Client: The target is the BON domain protein from Collimonas fungivorans.

Target sequence: MAGNPPSAAVSTAVDDSIITAKVKAGLLHSGDLKNLDLQVQTQNHEVTLSGFADNRAQVDTSIVVAKAVDRVTSVVNHIVIKK

Starting antibody Fv, with heavy (HC) and light (LC) chains each numbered sequentially: VH: EVQLVQSGAEVKKPGASVKVSCKASGYLFFLSNTYWVRQAPGQGLEWIGEIDIFLLVTNFNEKFKSRATLTVDTSTSTAYLELSSLRSEDTAVYYCAREYAMAYWGQGTLVTVSS VL: DIQMTQSPSSLSASVGDRVTITCKASQNIDRWLAWFQQKPGKAPKGLIYSANKLQSGVPSRFSGSGSGTDFTLTISSLQPEDFATYYCQQSDSKNVTFGQGTKVEIK

Backbone model:
């Protein structure tokens, strides 16, 4: 007998975990960003970026990385520019 | 900005294979899926499949599953679609697209299959 | 497979008109609906993702709404450059499908 598909809550949790892993990997792979201690949280396909950056270009690049990940619906920027 | 540049037009005979390339610019190659879509003359859009190199997963439209192969070369940021056992109804423009919801598209590759 | 049905198949409208195109999914696809614009001889261009999110660089006269099975693309004030065919697309399932398209003609 065919089973029921996973609930929306379970599918969202799986998506959020994959999104977080991909965003973290993208930040680490980006030369301008790899030395920043940025934090990534994903809830219901919304990515929140926090931590510190040296300049606005690094913040903008971090947002671009997060938005590039499949199924991300929004990005919240809480990155603080030092100085 | 991501740019996707595809290989040039191809003319093939029935029964042959074609391999279309899609070279991506930018540093985000491994983060996003590469999607393959075709459009026969005067027709709508038809999804062929996708490859997720981060998860090492491919998904195919059942229609193409036995004849299509999706590969990537990460050293050149290039994705490939190979379609075998070509038929005249495979005549179409083949597109690659990338990122969630297919935000960026290649220019298309016309494949003509004629005897 | 999830079938996507667009309405209407074609329409004619004047510059400045409000244009509405609908897309119905054969089952619940949550928010996983995108809208594309294609002009003759060109690759499609993404307009809307996740039902209601505007792609970068897309004019604000384009908007999307809906969730579940019923979705709408709205052009608030049609411009001459909006003559095109519009497609909806679902990506909820692993087998992505497109609507059949809606051709928008300028009177």
């Amino acid at each position: 007998m065919a089973g029921n598909p996973p609930s929306a809550a379970v599918s969202t949790a799986v998506d959020d975990s994959i999104i977080t892993a991909k965003v973290k990997a993208g930040l680490l792979h980006s030369g301008d960003l790899k030395n920043l201690d940025l934090q990534v949280q994903t809830q219901n396909h919304e990515v929140t970026l926090s931590g510190f950056a040296d300049n606005r270009a690094q913040v903008d690049t971090s947002i671009v990385v997060a938005k590039a990940v499949d199924r991300v619906t929004s990005v919240v920027n809480h990155i603080v520019i030092k100085k | 900005e991501v740019q996707l540049v595809q290989s040039g037009a191809e003319v093939k005979k029935p029964g042959a294979s074609v391999k279309v390339s899609c070279k991506a610019s930018g540093y985000l190659f491994f983060l996003s899926n590469t999607y393959w879509v075709r459009q026969a003359p005067g027709q709508g859009l038809e999804w062929i499949g996708e490859i997720d190199i981060f998860l090492l997963v491919t998904n195919f439209n059942e229609k193409f599953k036995s004849r299509a192969t999706l590969t990537v070369d990460t050293s050149t940021s290039t994705a490939y679609l190979e379609l075998s056992s070509l038929r005249s109804e495979d005549t179409a423009v083949y597109y690659c697209a990338r990122e969630y919801a297919m935000a960026y598209w290649g220019q298309g590759t016309l494949v003509t299959v004629s005897s | 497979d999830i079938q996507m049905t667009q309405s209407p198949s074609s329409l004619s409208a004047s510059v400045g008109d409000r244009v509405t195109i609908t897309c119905k999914a054969s089952q619940n696809i949550d928010r996983w609906l995108a809208w594309f614009q294609q002009k003759p001889g060109k690759a499609p261009k993404g307009l809307i993702y996740s039902a209601n999110k505007l792609q970068s660089g897309v004019p604000s006269r384009f908007s999307g709404s809906g969730s579940g099975t019923d979705f709408t693309l709205t052009i608030s004030s049609l411009q001459p450059e909006d003559f095109a065919t519009y497609y909806c697309q679902q990506s909820d399932s692993k087998n992505v499908t497109f609507g059949q398209g809606t051709k928008v003609e300028i009177k």

Consultant: Every structure and binding change here is a computer prediction, not a measurement.

Client: How does the first round, HC Y35F + LC Y49M + LC S50N, turn out?

Consultant: It underperforms the starting baseline in silico. The two tyrosines give up faint contacts with target D70, V72 and T73, and HC Y100 leaves target D70. LC N50 rests on target T73 as the serine did. No single swap can be blamed.

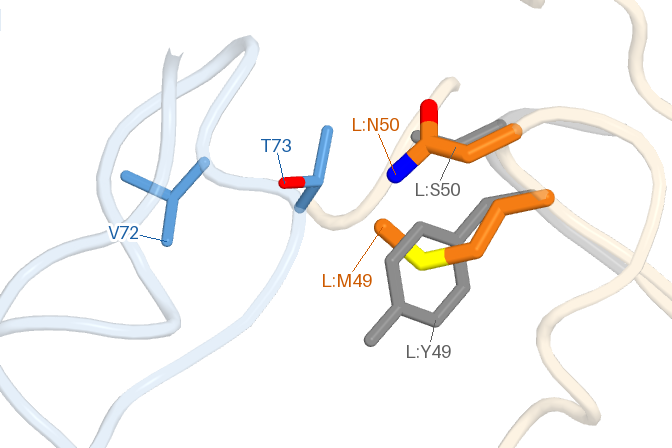
LC S50N and LC Y49M near target V72 and T73, with old side chains gray, new ones orange and target residues blue. The close-ups each come from a single predicted structure, whose polar contacts are dashed; the text goes by what most predictions agree on, which may be fewer bonds.

Client: What about HC S32R + HC F54L + LC W32V?

Consultant: That underperforms badly in silico. It removes two aromatics: HC F54 from target A21, K22 and A25, and LC W32 from target H45, R71 and T73. Those losses may matter, but the variant's placement is too uncertain to interpret.

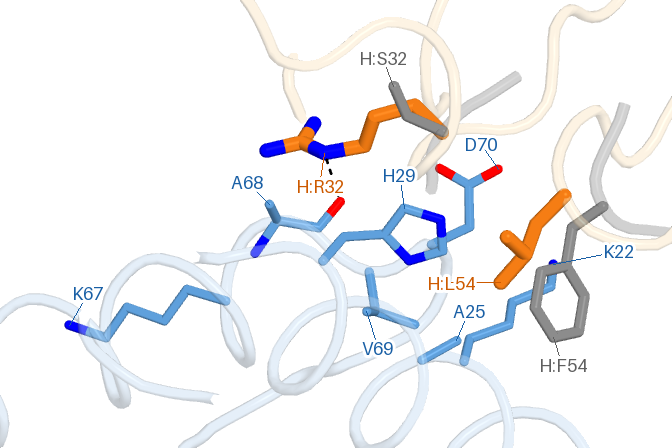
HC F54L and HC S32R, with target K22, A25 and A68.

Client: And HC A101Y, in CDR-H3?

Consultant: In silico, it underperforms. The tyrosine reaches target R71, where alanine had no lasting contact, but LC W32 and LC D92 lose their hold on that arginine. Despite gains elsewhere, the ring may be displacing better partners.

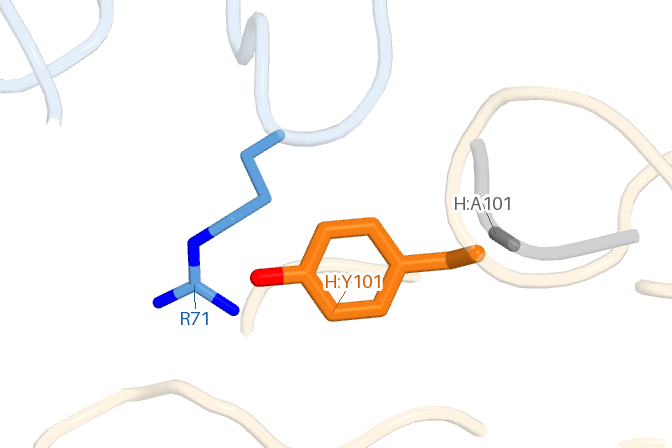
HC A101Y beside target R71.

Client: What does LC S91L do in CDR-L3?

Consultant: It underperforms by a wide margin in silico. Its backbone hydrogen bond to target R71 survives, yet LC W32 and LC D92 again lose that residue, and HC E99 leaves target A68. Leucine probably crowds this spot.

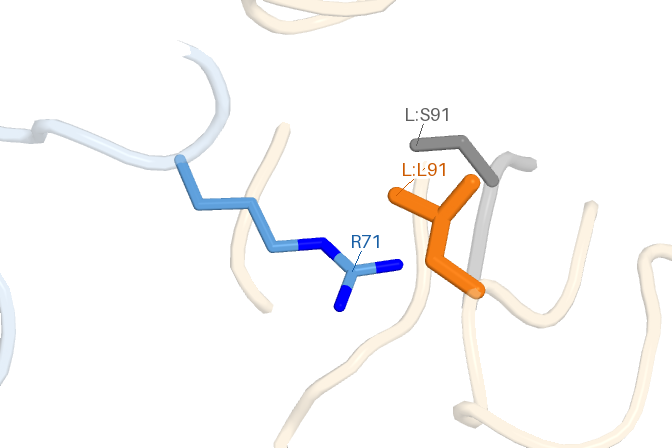
LC S91L beside target R71.

Client: How about HC Y27K + HC E99N + HC Y100S?

Consultant: This outperforms in silico and becomes the baseline. In CDR-H3, HC S100 stays against target D70 and adds a hydrogen bond to the target R71 backbone, perhaps because a small side chain can approach more closely. HC N99 only grazes target A68, where glutamate packed, and HC position 27 has no stable contact either way. CDR-H1 gains contacts with target H29, A68 and V69, while LC D92 loses its bond to target R71. The credit belongs to the set.

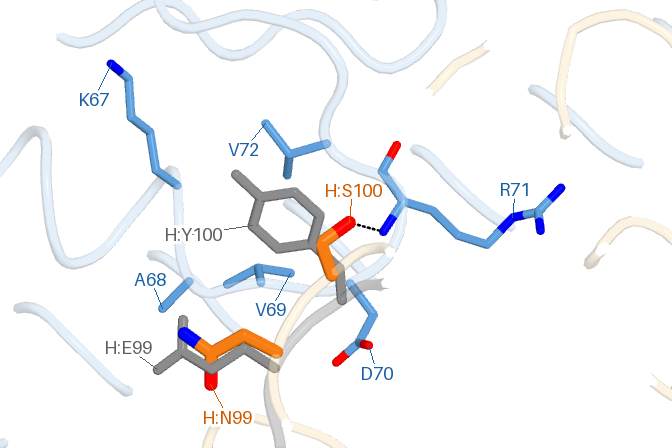
HC Y100S and HC E99N along target K67 to V72.

Client: From there, HC F54M + LC Y49L + LC S91Q?

Consultant: The trio underperforms in silico. Methionine keeps target K22 but loses A21 and A25, suggesting that it covers the helix less well than a flat ring, and CDR-H1 sheds some contacts too. LC L49 settles on target T73, and LC Q91 retains the backbone bond to target R71.

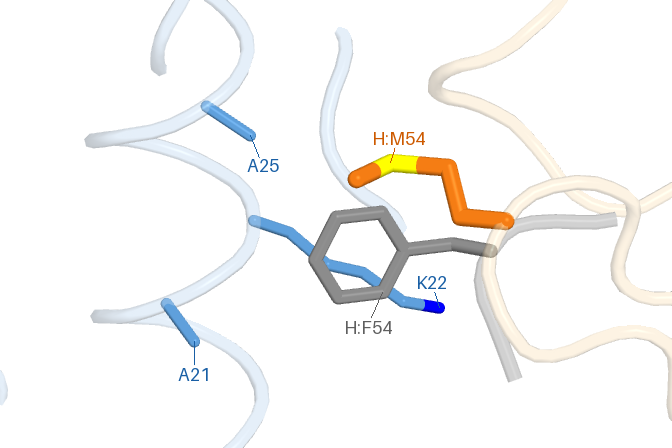
HC F54M with target A21, K22 and A25.

Client: What happens with HC D52E + HC F54L + LC Y49R?

Consultant: It underperforms the baseline in silico. HC E52 preserves the salt bridge to target K22, and LC R49 bonds to the target V72 backbone. However, HC L54 holds only target A25, and HC N33 loses target D70, which may outweigh the gains.

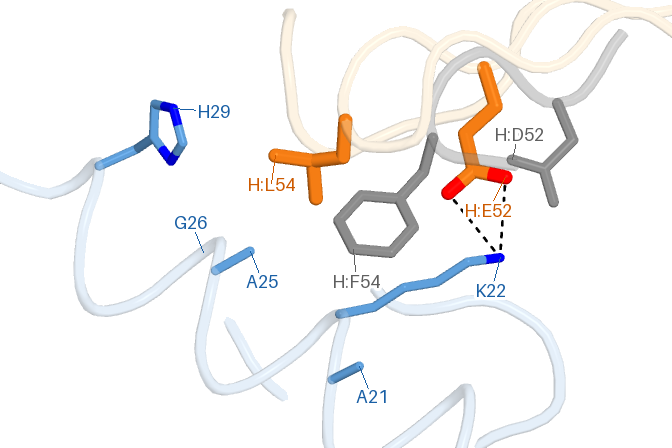
HC F54L and HC D52E near target A21, K22 and A25.

Client: And HC L28H alone, in CDR-H1?

Consultant: Histidine underperforms in silico. It trades leucine's contact with target H29 for a hydrogen bond to target S30 and packing against S30 and V65, while HC L31 loses target V69. The contacts don't clearly explain the drop.

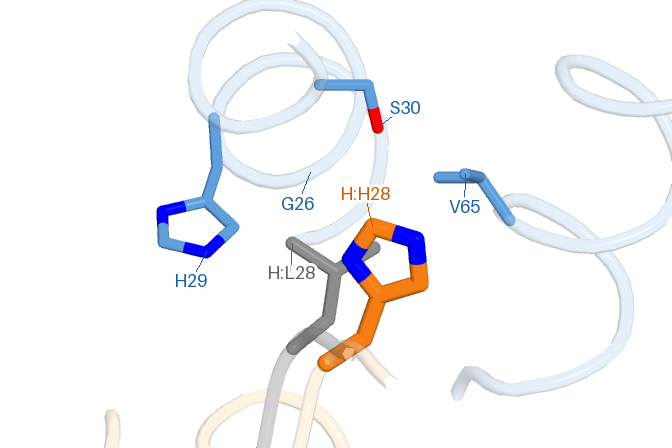
HC L28H among target G26, H29, S30 and V65.

Client: What about HC S32A, in the same loop?

Consultant: It outperforms in silico and is carried forward. Losing the hydroxyl removes a hydrogen bond to the target A68 backbone, but HC S100 now bonds to the backbone of target A68 and V69. HC N33 and HC S100 stop packing against target D70. Alanine may free this stretch of backbone for CDR-H3.

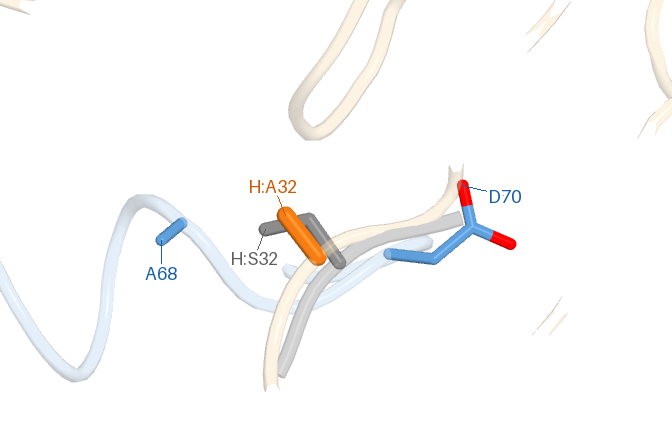
HC S32A near target A68 and D70.

Client: How does LC R31L fare, in CDR-L1?

Consultant: It comes out about level in silico, so the baseline stays. Arginine's hydrogen bond to target N44 disappears and leucine finds no partner, suggesting the bond is dispensable. Meanwhile, target D70 regains HC N33 but sits near the like-charged HC E50.

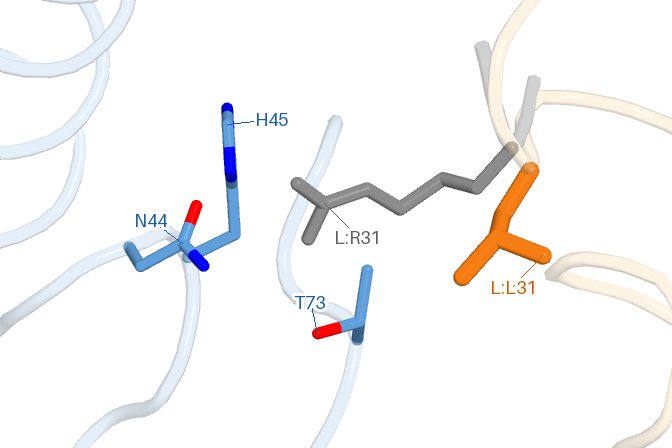
LC R31L with target N44, H45 and T73.

Client: And HC F54L + LC K53Y + LC D92E?

Consultant: In silico, this combination underperforms. LC Y53 lies on target T73 as lysine did, and LC E92 makes a backbone bond to target R71. But HC L54 touches only target K22, HC F30 loses target A25, and HC L55 loses target I18. Thinner hydrophobic cover on the helix is a plausible cause.

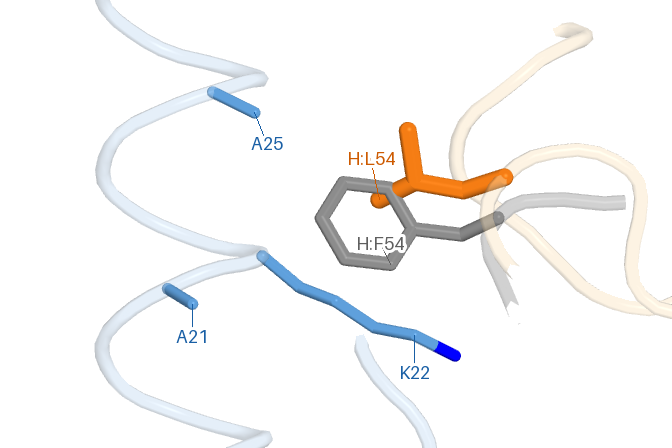
HC F54L with target A21, K22 and A25.

Client: What comes of HC Y35R + HC L55A + LC R31K?

Consultant: It underperforms sharply in silico. HC R35 turns a hydrogen bond with target D70 into a salt bridge, but HC S100 loses its bonds to the target backbone. HC A55 no longer reaches target I18 or K22, and LC K31 merely brushes target N44. The new charge pair apparently cannot make up for these losses.

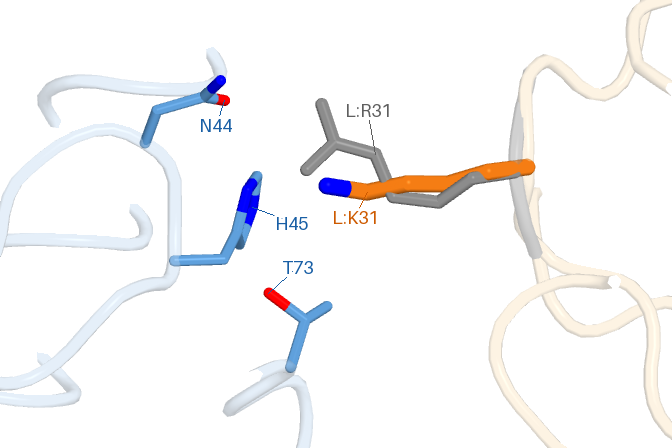
LC R31K near target N44, H45 and T73.

Client: What about the framework swap LC Y49L by itself?

Consultant: Alone, it underperforms heavily in silico. Leucine presses on target T73, which tyrosine only skimmed, but the antibody shifts on the target. HC F30 loses target A25, and HC S100 loses its bonds to target A68 and V69. The tyrosine may help set the docking angle.

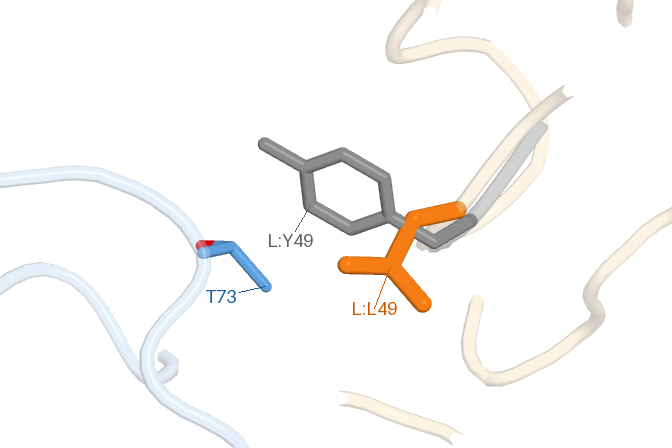
LC Y49L by target T73, with the old binder laid onto the new pose.

Client: And HC K27Y, restoring the original residue?

Consultant: The reversal outperforms in silico and becomes the baseline. Neither residue holds on to the target, so the effect is presumably indirect, perhaps through the shape of CDR-H1. HC N33 and HC N99 now lie against target D70, and HC N99 bonds to the target A68 backbone, while HC S100 releases target A68 and V69. A swap that arrives in a successful set can still be worth undoing.

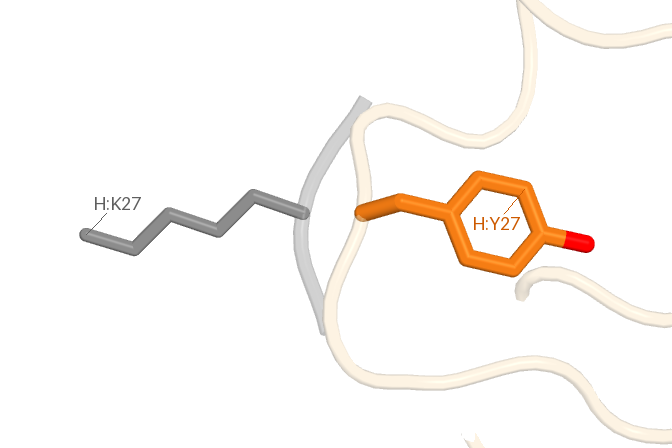
HC K27Y, with the old binder laid onto the new pose and no target residue close enough to draw.

Client: How does the round with HC S100F go?

Consultant: Phenylalanine underperforms in silico. It spreads over target D70, R71 and V72 and makes a backbone bond with target A68, but serine's hydrogen bonds to target D70 are gone, and HC N99 loses its grip. This loop seems to suit a small polar partner better than a large greasy one.

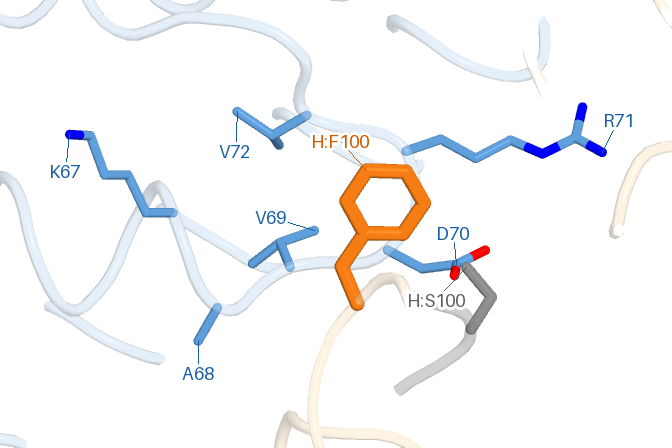
HC S100F along target K67 to V72, with the old binder laid onto the new pose.

Client: And LC R31K on its own?

Consultant: It roughly matches the baseline in silico and is not kept. Lysine retains the hydrogen bond to the target N44 backbone and drops the one to its side chain. As with leucine, the position looks tolerant.

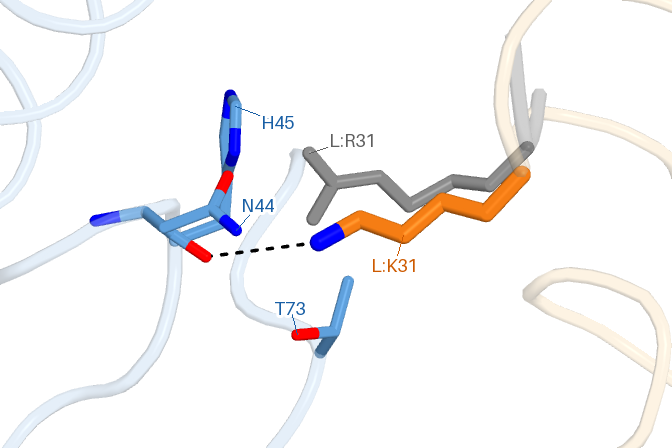
LC R31K beside target N44, H45 and T73.

Client: What does HC N99Y do?

Consultant: It underperforms in silico. Asparagine bonded to the target A68 backbone and sat against target D70, whereas tyrosine scarcely meets D70. HC S100 loses its bonds to that aspartate too, so the ring probably disturbs the polar network, although CDR-H1 gains some packing.

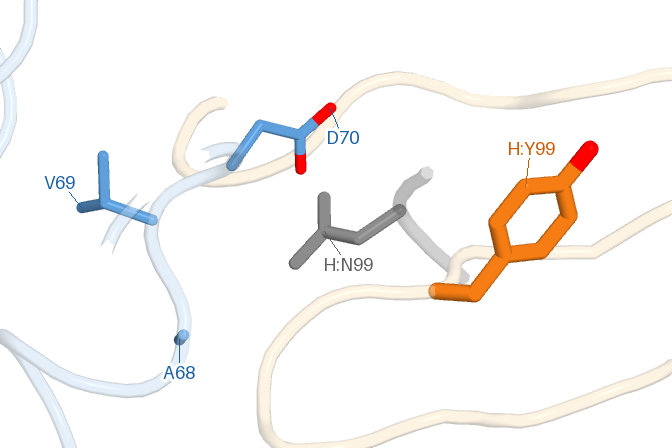
HC N99Y near target A68, V69 and D70.

Client: Which design is best overall?

Consultant: The one carrying HC S32A + HC E99N + HC Y100S. It far outperforms the start in silico, with a confidently predicted interface.

Its sequence: VH: EVQLVQSGAEVKKPGASVKVSCKASGYLFFLANTYWVRQAPGQGLEWIGEIDIFLLVTNFNEKFKSRATLTVDTSTSTAYLELSSLRSEDTAVYYCARNSAMAYWGQGTLVTVSS VL: DIQMTQSPSSLSASVGDRVTITCKASQNIDRWLAWFQQKPGKAPKGLIYSANKLQSGVPSRFSGSGSGTDFTLTISSLQPEDFATYYCQQSDSKNVTFGQGTKVEIK

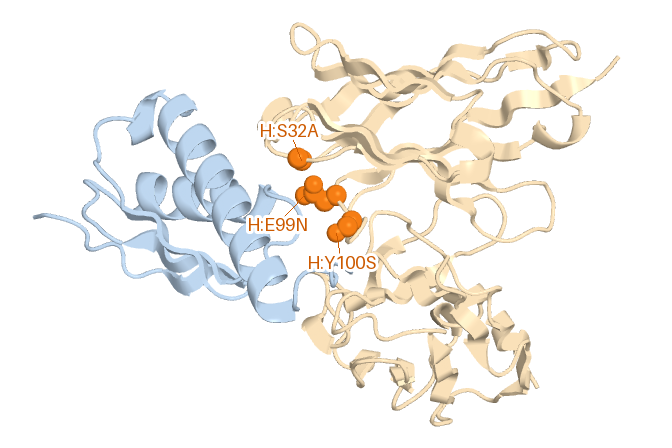
The whole complex, with the target pale blue, the binder pale orange and side chains that differ from the start as orange spheres.

Client: So what does this target want from a binder?

Consultant: The predictions favor hydrophobic cover over the target's helical face from I18 to H29, supplied by HC L28, F30, L31, F54 and L55, with acidic HC D52 pairing with target K22. Every variant lacking the HC F54 ring underperforms, though each carries other swaps too.

Along target A68 to R71, they favor compact hydrogen-bonding residues at HC N99 and S100, alanine at HC positions 32 and 101, and the HC Y35 hydroxyl facing target D70. On the light chain, aromatic LC W32 covers target H45, R71 and T73, LC K53 also meets T73, and small LC S91 offers its backbone to target R71. LC position 31 accepts leucine or lysine with little change.

They also favor keeping HC Y27 and LC Y49, despite how little these touch the target. Avoid added bulk at HC positions 99 to 101 or LC position 91, and weigh any new contact against what its neighbors lose.